# A nanobody interface on 1,4-dihydroxy-2-naphthoyl-CoA hydrolase

A surface that mixes acidic side chains, small hydrophobic patches and exposed backbone poses a chemical problem: a binder must cover the nonpolar parts while compensating the polar groups for the water they lose. The site examined here, on 1,4-dihydroxy-2-naphthoyl-CoA hydrolase from Actinomycetota, was of this kind, and the binder was a 115-residue nanobody. Every structure and binding outcome below was predicted by computation rather than measured.

Target sequence: MSGSALIDLEIESSTEGEVRARVPVTDGLKQPLGLVHGGVYAVIADALTAGDGRVVTSQTSFLRPVVSGTMAVVARRRHSGRTTAVWETDVADGEGRLCAVVRTTVARG

Starting nanobody: QLQLVESGGGLVQAGGSMRLSCAASRNVENWLVGWHRQAPGKQRELVAKILKLLVRYADSVKGRFTISRDNTKNTVYLQMNSLKVEDTAVYYCAADKLTEEEYYWGQGTQVTVSS

Residues are numbered sequentially along each chain, not by an antibody convention. Initially, the nanobody's CDR2 loop lay along target residues Leu6 to Leu9 and the helix carrying Asp46 and Ala47, while CDR3 reached between the target's Ser14 and Asp52. A script chose the mutations, and each mutant was built from and compared with the current lead, the best design up to that point.

## The CDR2 and CDR3 footprints

For V55Y+L98A, predicted binding was lower than for the starting design, which remained the current lead. Binder Val55 had rested on target Leu6 and paired its backbone with Ile7, while binder Leu98 had covered the target's Ile11, Ser14 and Val19. The mutant could not be placed reliably, and neither mutation could be blamed individually.

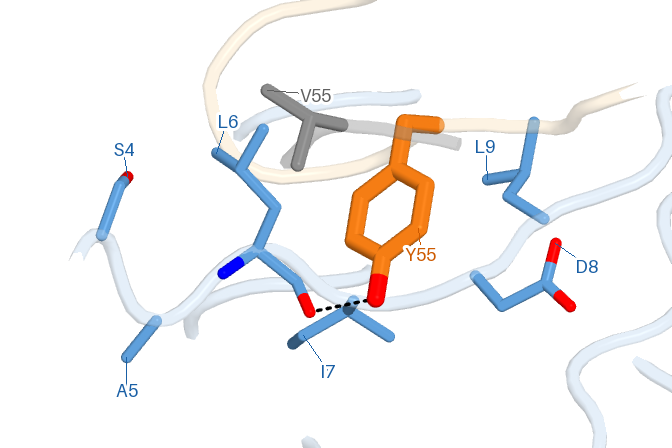
V55Y beside target residues Ser4 to Leu9, with the old side chain in gray, the new one in orange and target residues in blue. The close-ups each come from a single predicted structure, whose polar contacts are dashed; the discussion ignores those that don't recur across predictions.

Set against the current lead, K97R was predicted to bind better, and it was carried forward. Lys97 had simply leaned on target Gly51, whereas arginine hydrogen-bonded to that residue's backbone. Carbonyls near the end of a helix often lack partners within it, which may explain the value of a long hydrogen-bond donor here.

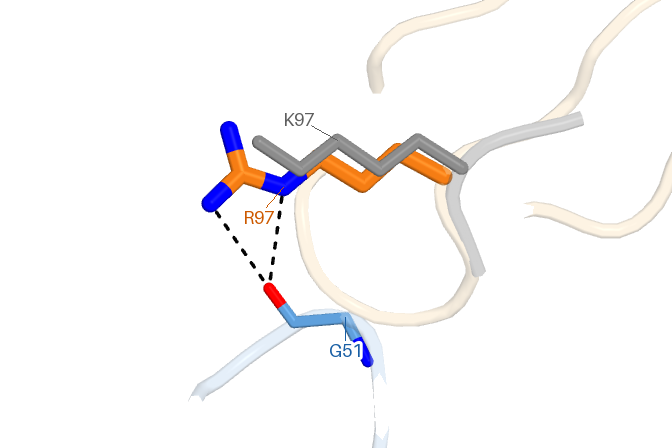
K97R beside target Gly51.

## The CDR3 tip and the target helix

The binder bearing E100Y was predicted to engage the target less tightly than the current lead did, and was set aside. Glu100 had sat near the like charge of target Asp52 but formed a salt bridge with Arg77. Tyrosine hydrogen-bonded to Asp52 instead, and binder Glu101 lost its bond to the backbone of target Glu16. These losses apparently outweighed the relief from repulsion.

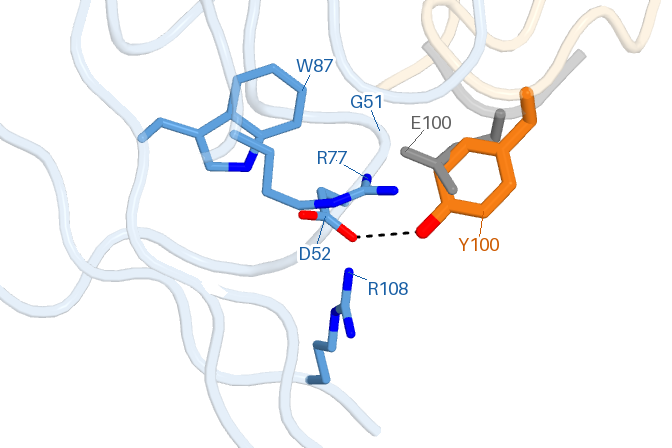
E100Y among target Asp52, Arg77, Trp87 and Arg108.

T99R made the nanobody's predicted binding far worse and was rejected. Thr99 had used its backbone to hydrogen-bond with target Ser14 and Gly17 while nestling against Val19 and Trp87. With arginine, no dependable binding arrangement emerged, suggesting that a long, charged side chain did not fit this close approach.

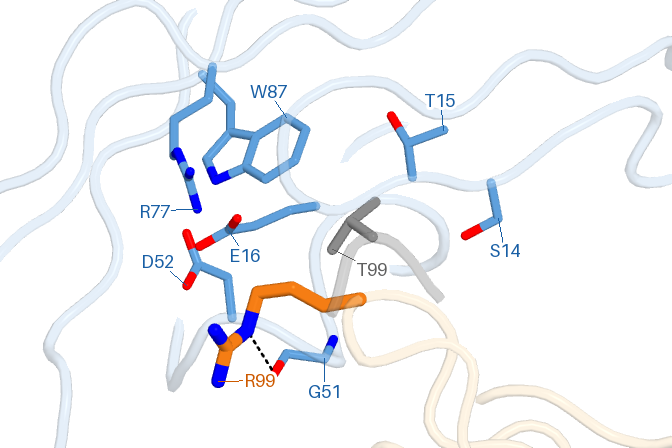
T99R near target Ser14, Asp52, Arg77 and Trp87.

When L51I was introduced, the predicted result was improved binding, and this mutant became the current lead. Leucine and isoleucine both lay against target Ala47, so the contacts did not explain the gain.

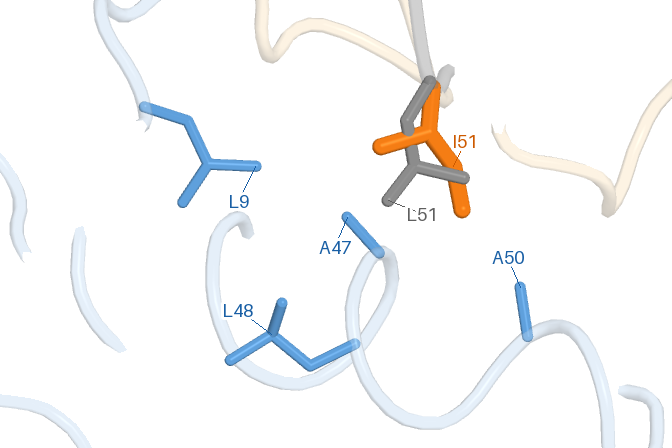
L51I beside target Leu9, Ala47, Leu48 and Ala50.

Relative to the current lead, T99K gave a far poorer predicted binder and was discarded. In place of Thr99's bonds to target Ser14 and Gly17, there was again no trustworthy placement. The agreement between lysine and arginine pointed to their shared length, or their positive charge near target Arg77, as the likely difficulty.

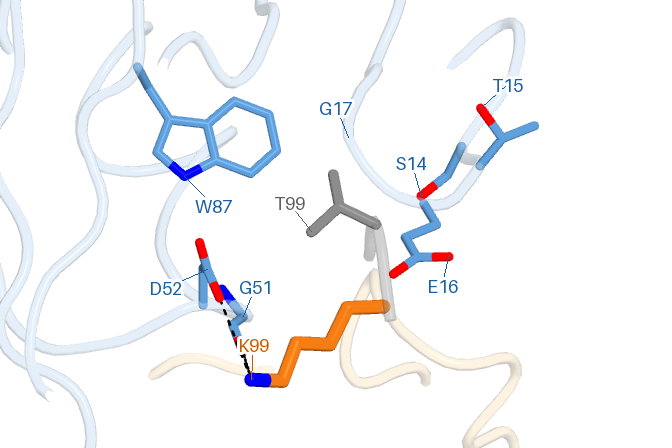
T99K near target Ser14, Gly17, Asp52 and Trp87.

For D96E+T99G, computed binding was higher, and both mutations were kept. Asp96 had lacked a consistent partner, but the longer Glu96 reached target Ser14 with a hydrogen bond. Gly99 gave up threonine's packing yet preserved the backbone bonds to target Ser14 and Gly17, and binder Leu98 gained contact with target Leu48. The side chain at position 99 thus seemed dispensable, although the gain could not be assigned to either mutation alone.

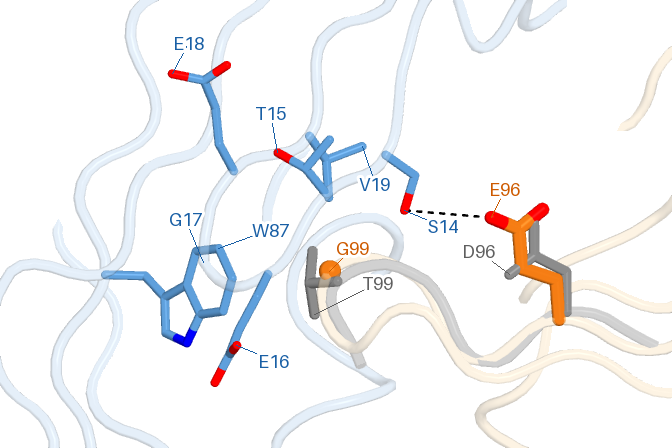
D96E+T99G beside target residues Ser14 to Val19 and Trp87.

In comparison with the current lead, R56Q+E100Y was predicted to bind far better, and both were adopted. Gln56 exchanged arginine's salt bridge with target Asp8 for a hydrogen bond to the Ile11 backbone, while still touching Leu9 and Glu10. Tyr100 again removed both the repulsion from target Asp52 and the bridge to Arg77, but now hydrogen-bonded to Arg108 as well as Asp52. The backbone of binder Gly99 also picked up target Arg77.

Since E100Y alone had been unfavorable earlier, either R56Q drove the gain or tyrosine suited its altered surroundings, which now included Gly99. Both may have contributed.

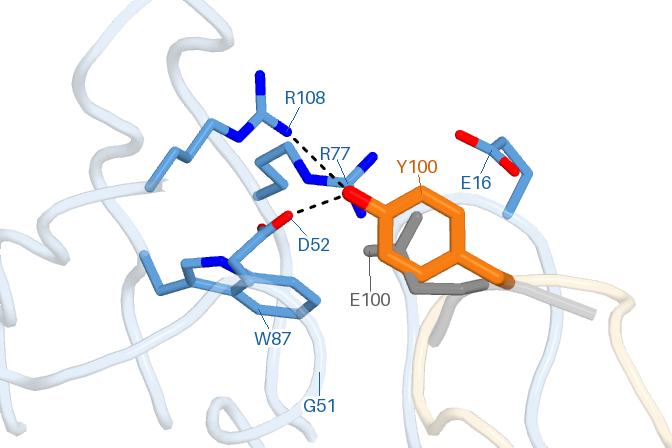
E100Y among target Glu16, Asp52, Arg77 and Arg108.

## The CDR2 side chains

The binder bearing K52R was expected to engage the target about as tightly as the current lead did, so Lys52 stayed. Both residues formed a salt bridge with target Asp46 and touched Ala47. Arginine's added hydrogen bond to the backbone of target Gly53 brought no evident benefit, suggesting that the shared positive charge mattered more.

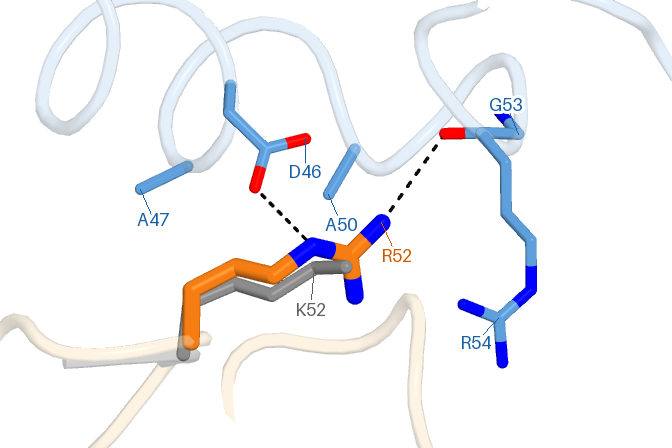
K52R beside target Asp46, Ala47 and Gly53.

Q56I made the nanobody bind worse in the predictions and was dropped. Isoleucine retained contact with target Leu9 but lost Glu10 and the hydrogen bond to the Ile11 backbone. A hydrocarbon side chain cannot satisfy a polar backbone group, which plausibly accounted for the decline.

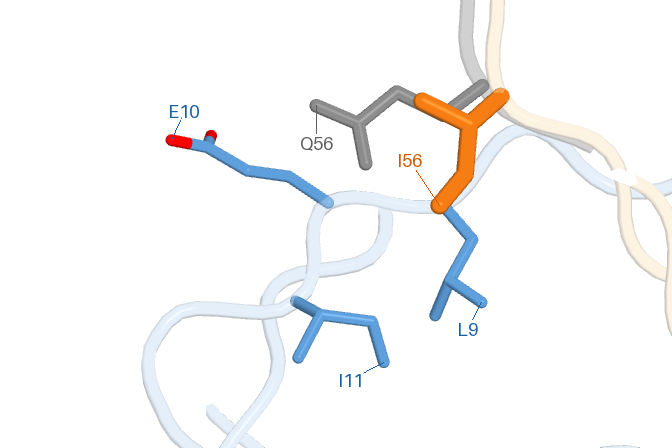
Q56I beside target Leu9, Glu10 and Ile11.

When I51F was introduced, the computed verdict was a severe impairment, and Ile51 was retained. Phenylalanine touched target Ala50 in addition to Ala47, but binder Tyr100 lost its hydrogen bond to target Arg108. The ring may have been too bulky for this flat helical face, shifting the binder enough to disturb CDR3.

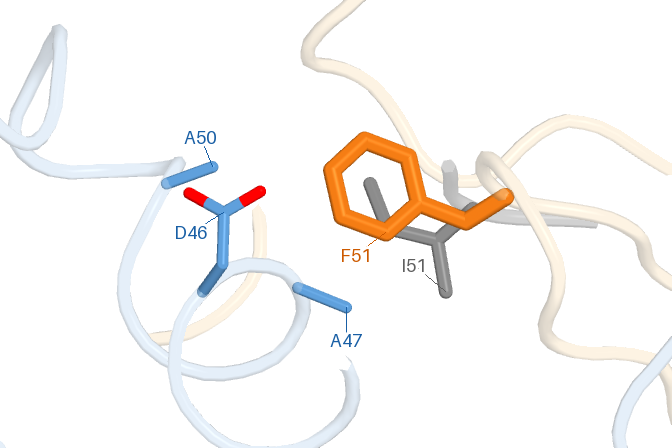
I51F against target Asp46, Ala47 and Ala50.

## The charged and nonpolar neighbors of CDR3

Relative to the current lead, Y100R gave a roughly equivalent predicted binder and was not adopted. Tyrosine's hydrogen bonds to target Asp52 and Arg108 gave way to a salt bridge with Asp52 and a bond to the Gly51 backbone. However, the new positive charge lay close to target Arg77 and Arg108, so attraction and repulsion may have cancelled.

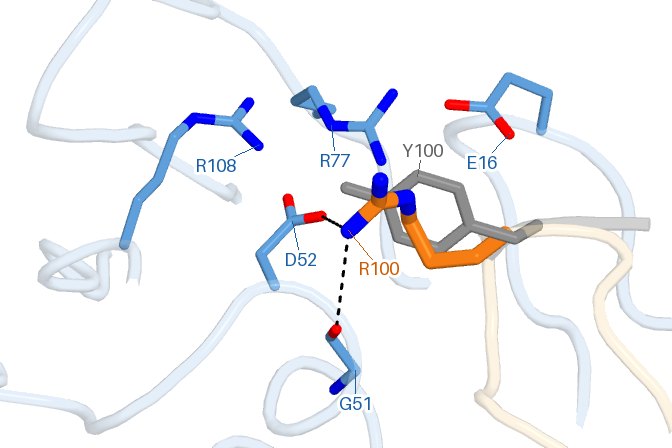
Y100R among target Gly51, Asp52, Arg77 and Arg108.

For L98I, modelled binding was essentially steady, and Leu98 remained. Isoleucine kept the contacts with target Val19 and Leu48 and added Ala50, while binder Gly99 lost its bond to target Arg77. This nonpolar patch appeared to accept either isomer.

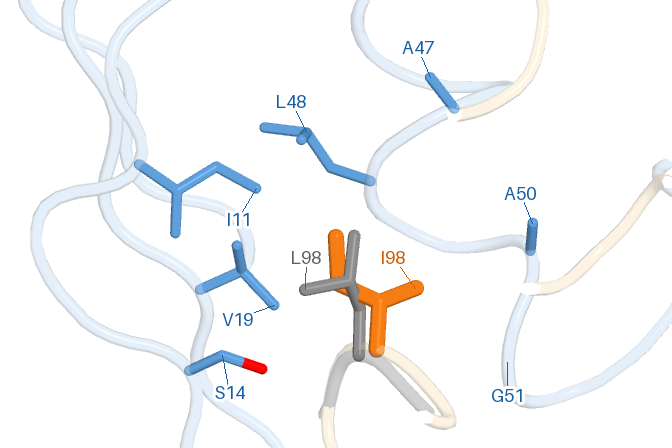
L98I near target Val19, Leu48 and Ala50.

Set against the current lead, Q56Y+L98I was predicted to bind far worse and was rejected. Tyr56 stayed against target Leu9 and Glu10 but lacked glutamine's bond to the Ile11 backbone. Ile98 still met target Val19 and Leu48, and binder Gly99 again lost target Arg77. Because L98I alone had been about neutral, suspicion fell on Q56Y or on the combination.

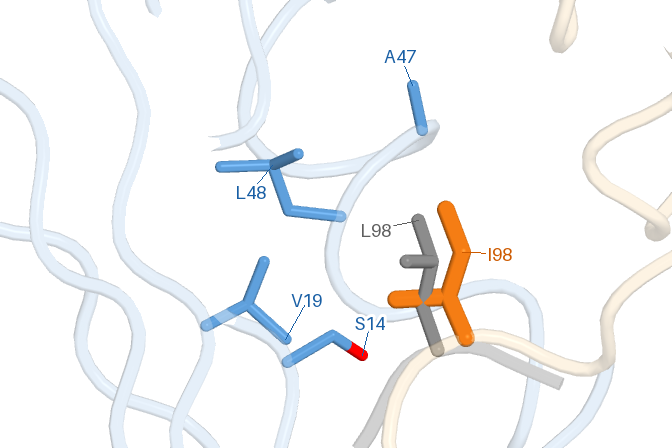
L98I near target Ser14, Val19, Ala47 and Leu48.

## The target's N-terminal segment

The binder bearing V55F was predicted to hold the target less tightly than the current lead did, so Val55 stayed. Phenylalanine preserved the backbone pairing with target Ile7 and Leu9, and extended valine's contact with Leu6 across Ala5 to Asp8. Yet binder Leu53 lost target Leu6, and binder Gln56 lost its bond to target Ile11. The ring's wider coverage seemingly came at its neighbors' expense.

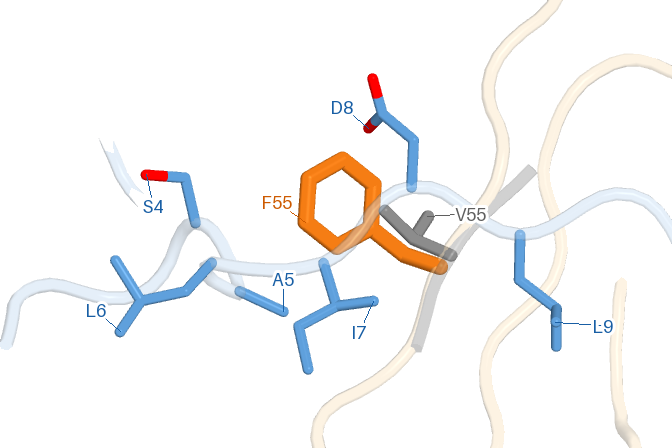
V55F along target residues Ser4 to Leu9.

Q56Y on its own made predicted binding worse and was not kept. Like isoleucine, tyrosine forfeited the bond to the backbone of target Ile11, but it retained both Leu9 and Glu10, strengthening the inference that this bond mattered. The penalty was smaller than for Q56Y+L98I, suggesting that a mutation tolerated alone could become costly in an already weakened interface.

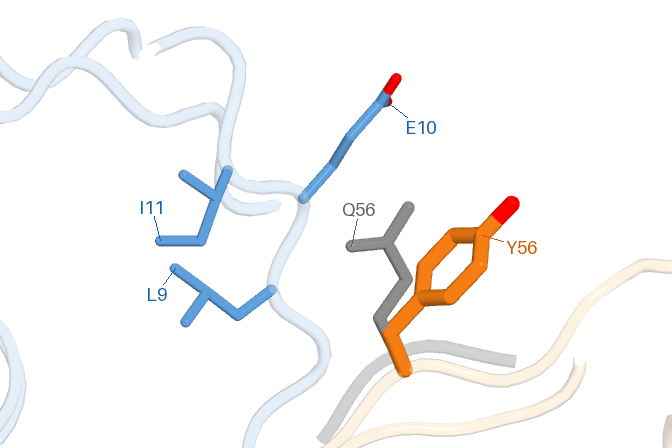
Q56Y beside target Leu9, Glu10 and Ile11.

## CDR3 at the end of the helix

When G99E+Y100N was introduced, the predicted result was a large loss of binding, and the current lead stood. Glu99 kept the backbone bond to target Ser14 and formed a salt bridge with Arg77, but lost Gly17 and brought negative charge near Asp52. Asn100 had no stable contact to replace tyrosine's bonds with target Asp52 and Arg108. Either mutation, or both, could have been responsible.

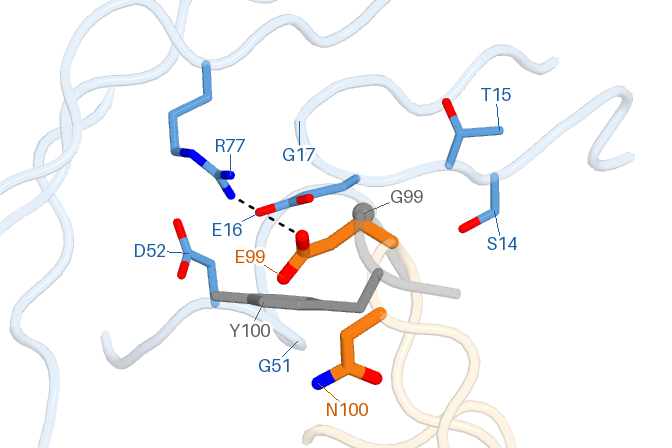
G99E+Y100N among target Ser14, Gly17, Asp52 and Arg77.

Relative to the current lead, R97S produced a poorer binder by prediction and was discarded. Arginine had lain against target Gly51 and bonded to its backbone, whereas serine only grazed it. Although serine can donate a hydrogen bond, it was probably too short to do so here.

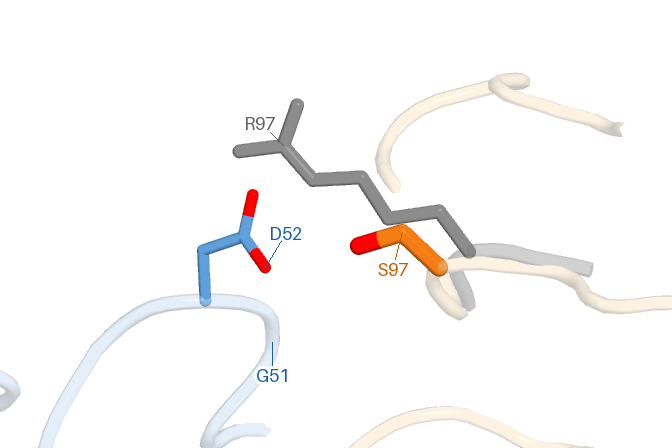
R97S beside target Gly51 and Asp52.

## What the site asks of a binder

The best design overall was the R56Q+E100Y mutant, which carried L51I+R56Q+D96E+K97R+T99G+E100Y relative to the start. It was predicted to bind far better than the starting nanobody, and its interface was modelled with confidence.

Final nanobody: QLQLVESGGGLVQAGGSMRLSCAASRNVENWLVGWHRQAPGKQRELVAKIIKLLVQYADSVKGRFTISRDNTKNTVYLQMNSLKVEDTAVYYCAAERLGYEEYYWGQGTQVTVSS

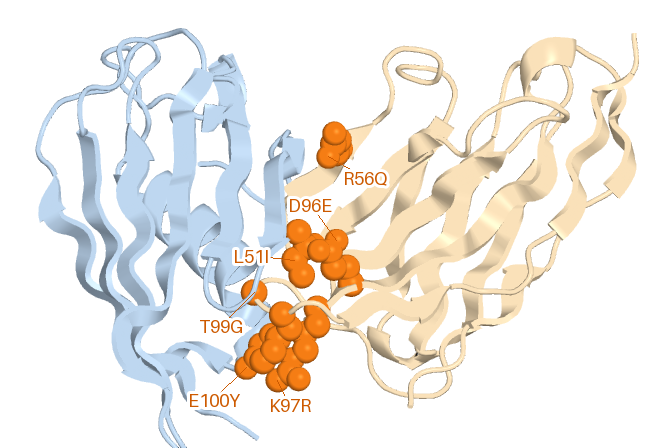
The whole final complex, with the target in pale blue, the binder in pale orange and side chains that differ from the start as orange spheres.

In CDR2, the predictions favored backbone pairing with the target's N-terminal segment through binder Leu53 and Val55, with Leu54 covering adjacent nonpolar surface. They preferred compact, branched side chains at binder positions 51 and 55, and glutamine at 56 to reach the backbone of target Ile11. Lysine and arginine served about equally at position 52, opposite target Asp46.

In CDR3, they favored arginine at 97 for the backbone of target Gly51, and leucine at 98, with isoleucine tolerated alone, against target Val19 and Leu48. Binder Glu96 and Gly99 were favored as a pair beside target Ser14. In that setting, tyrosine or arginine at position 100 suited target Asp52.

The predictions argued against aromatic rings at binder positions 51, 55 and 56, a purely nonpolar residue at 56, a short one at 97, and long, charged side chains at 99. Overall, they favored a close fit that satisfied the target's exposed backbone over bulk that merely touched more of its surface.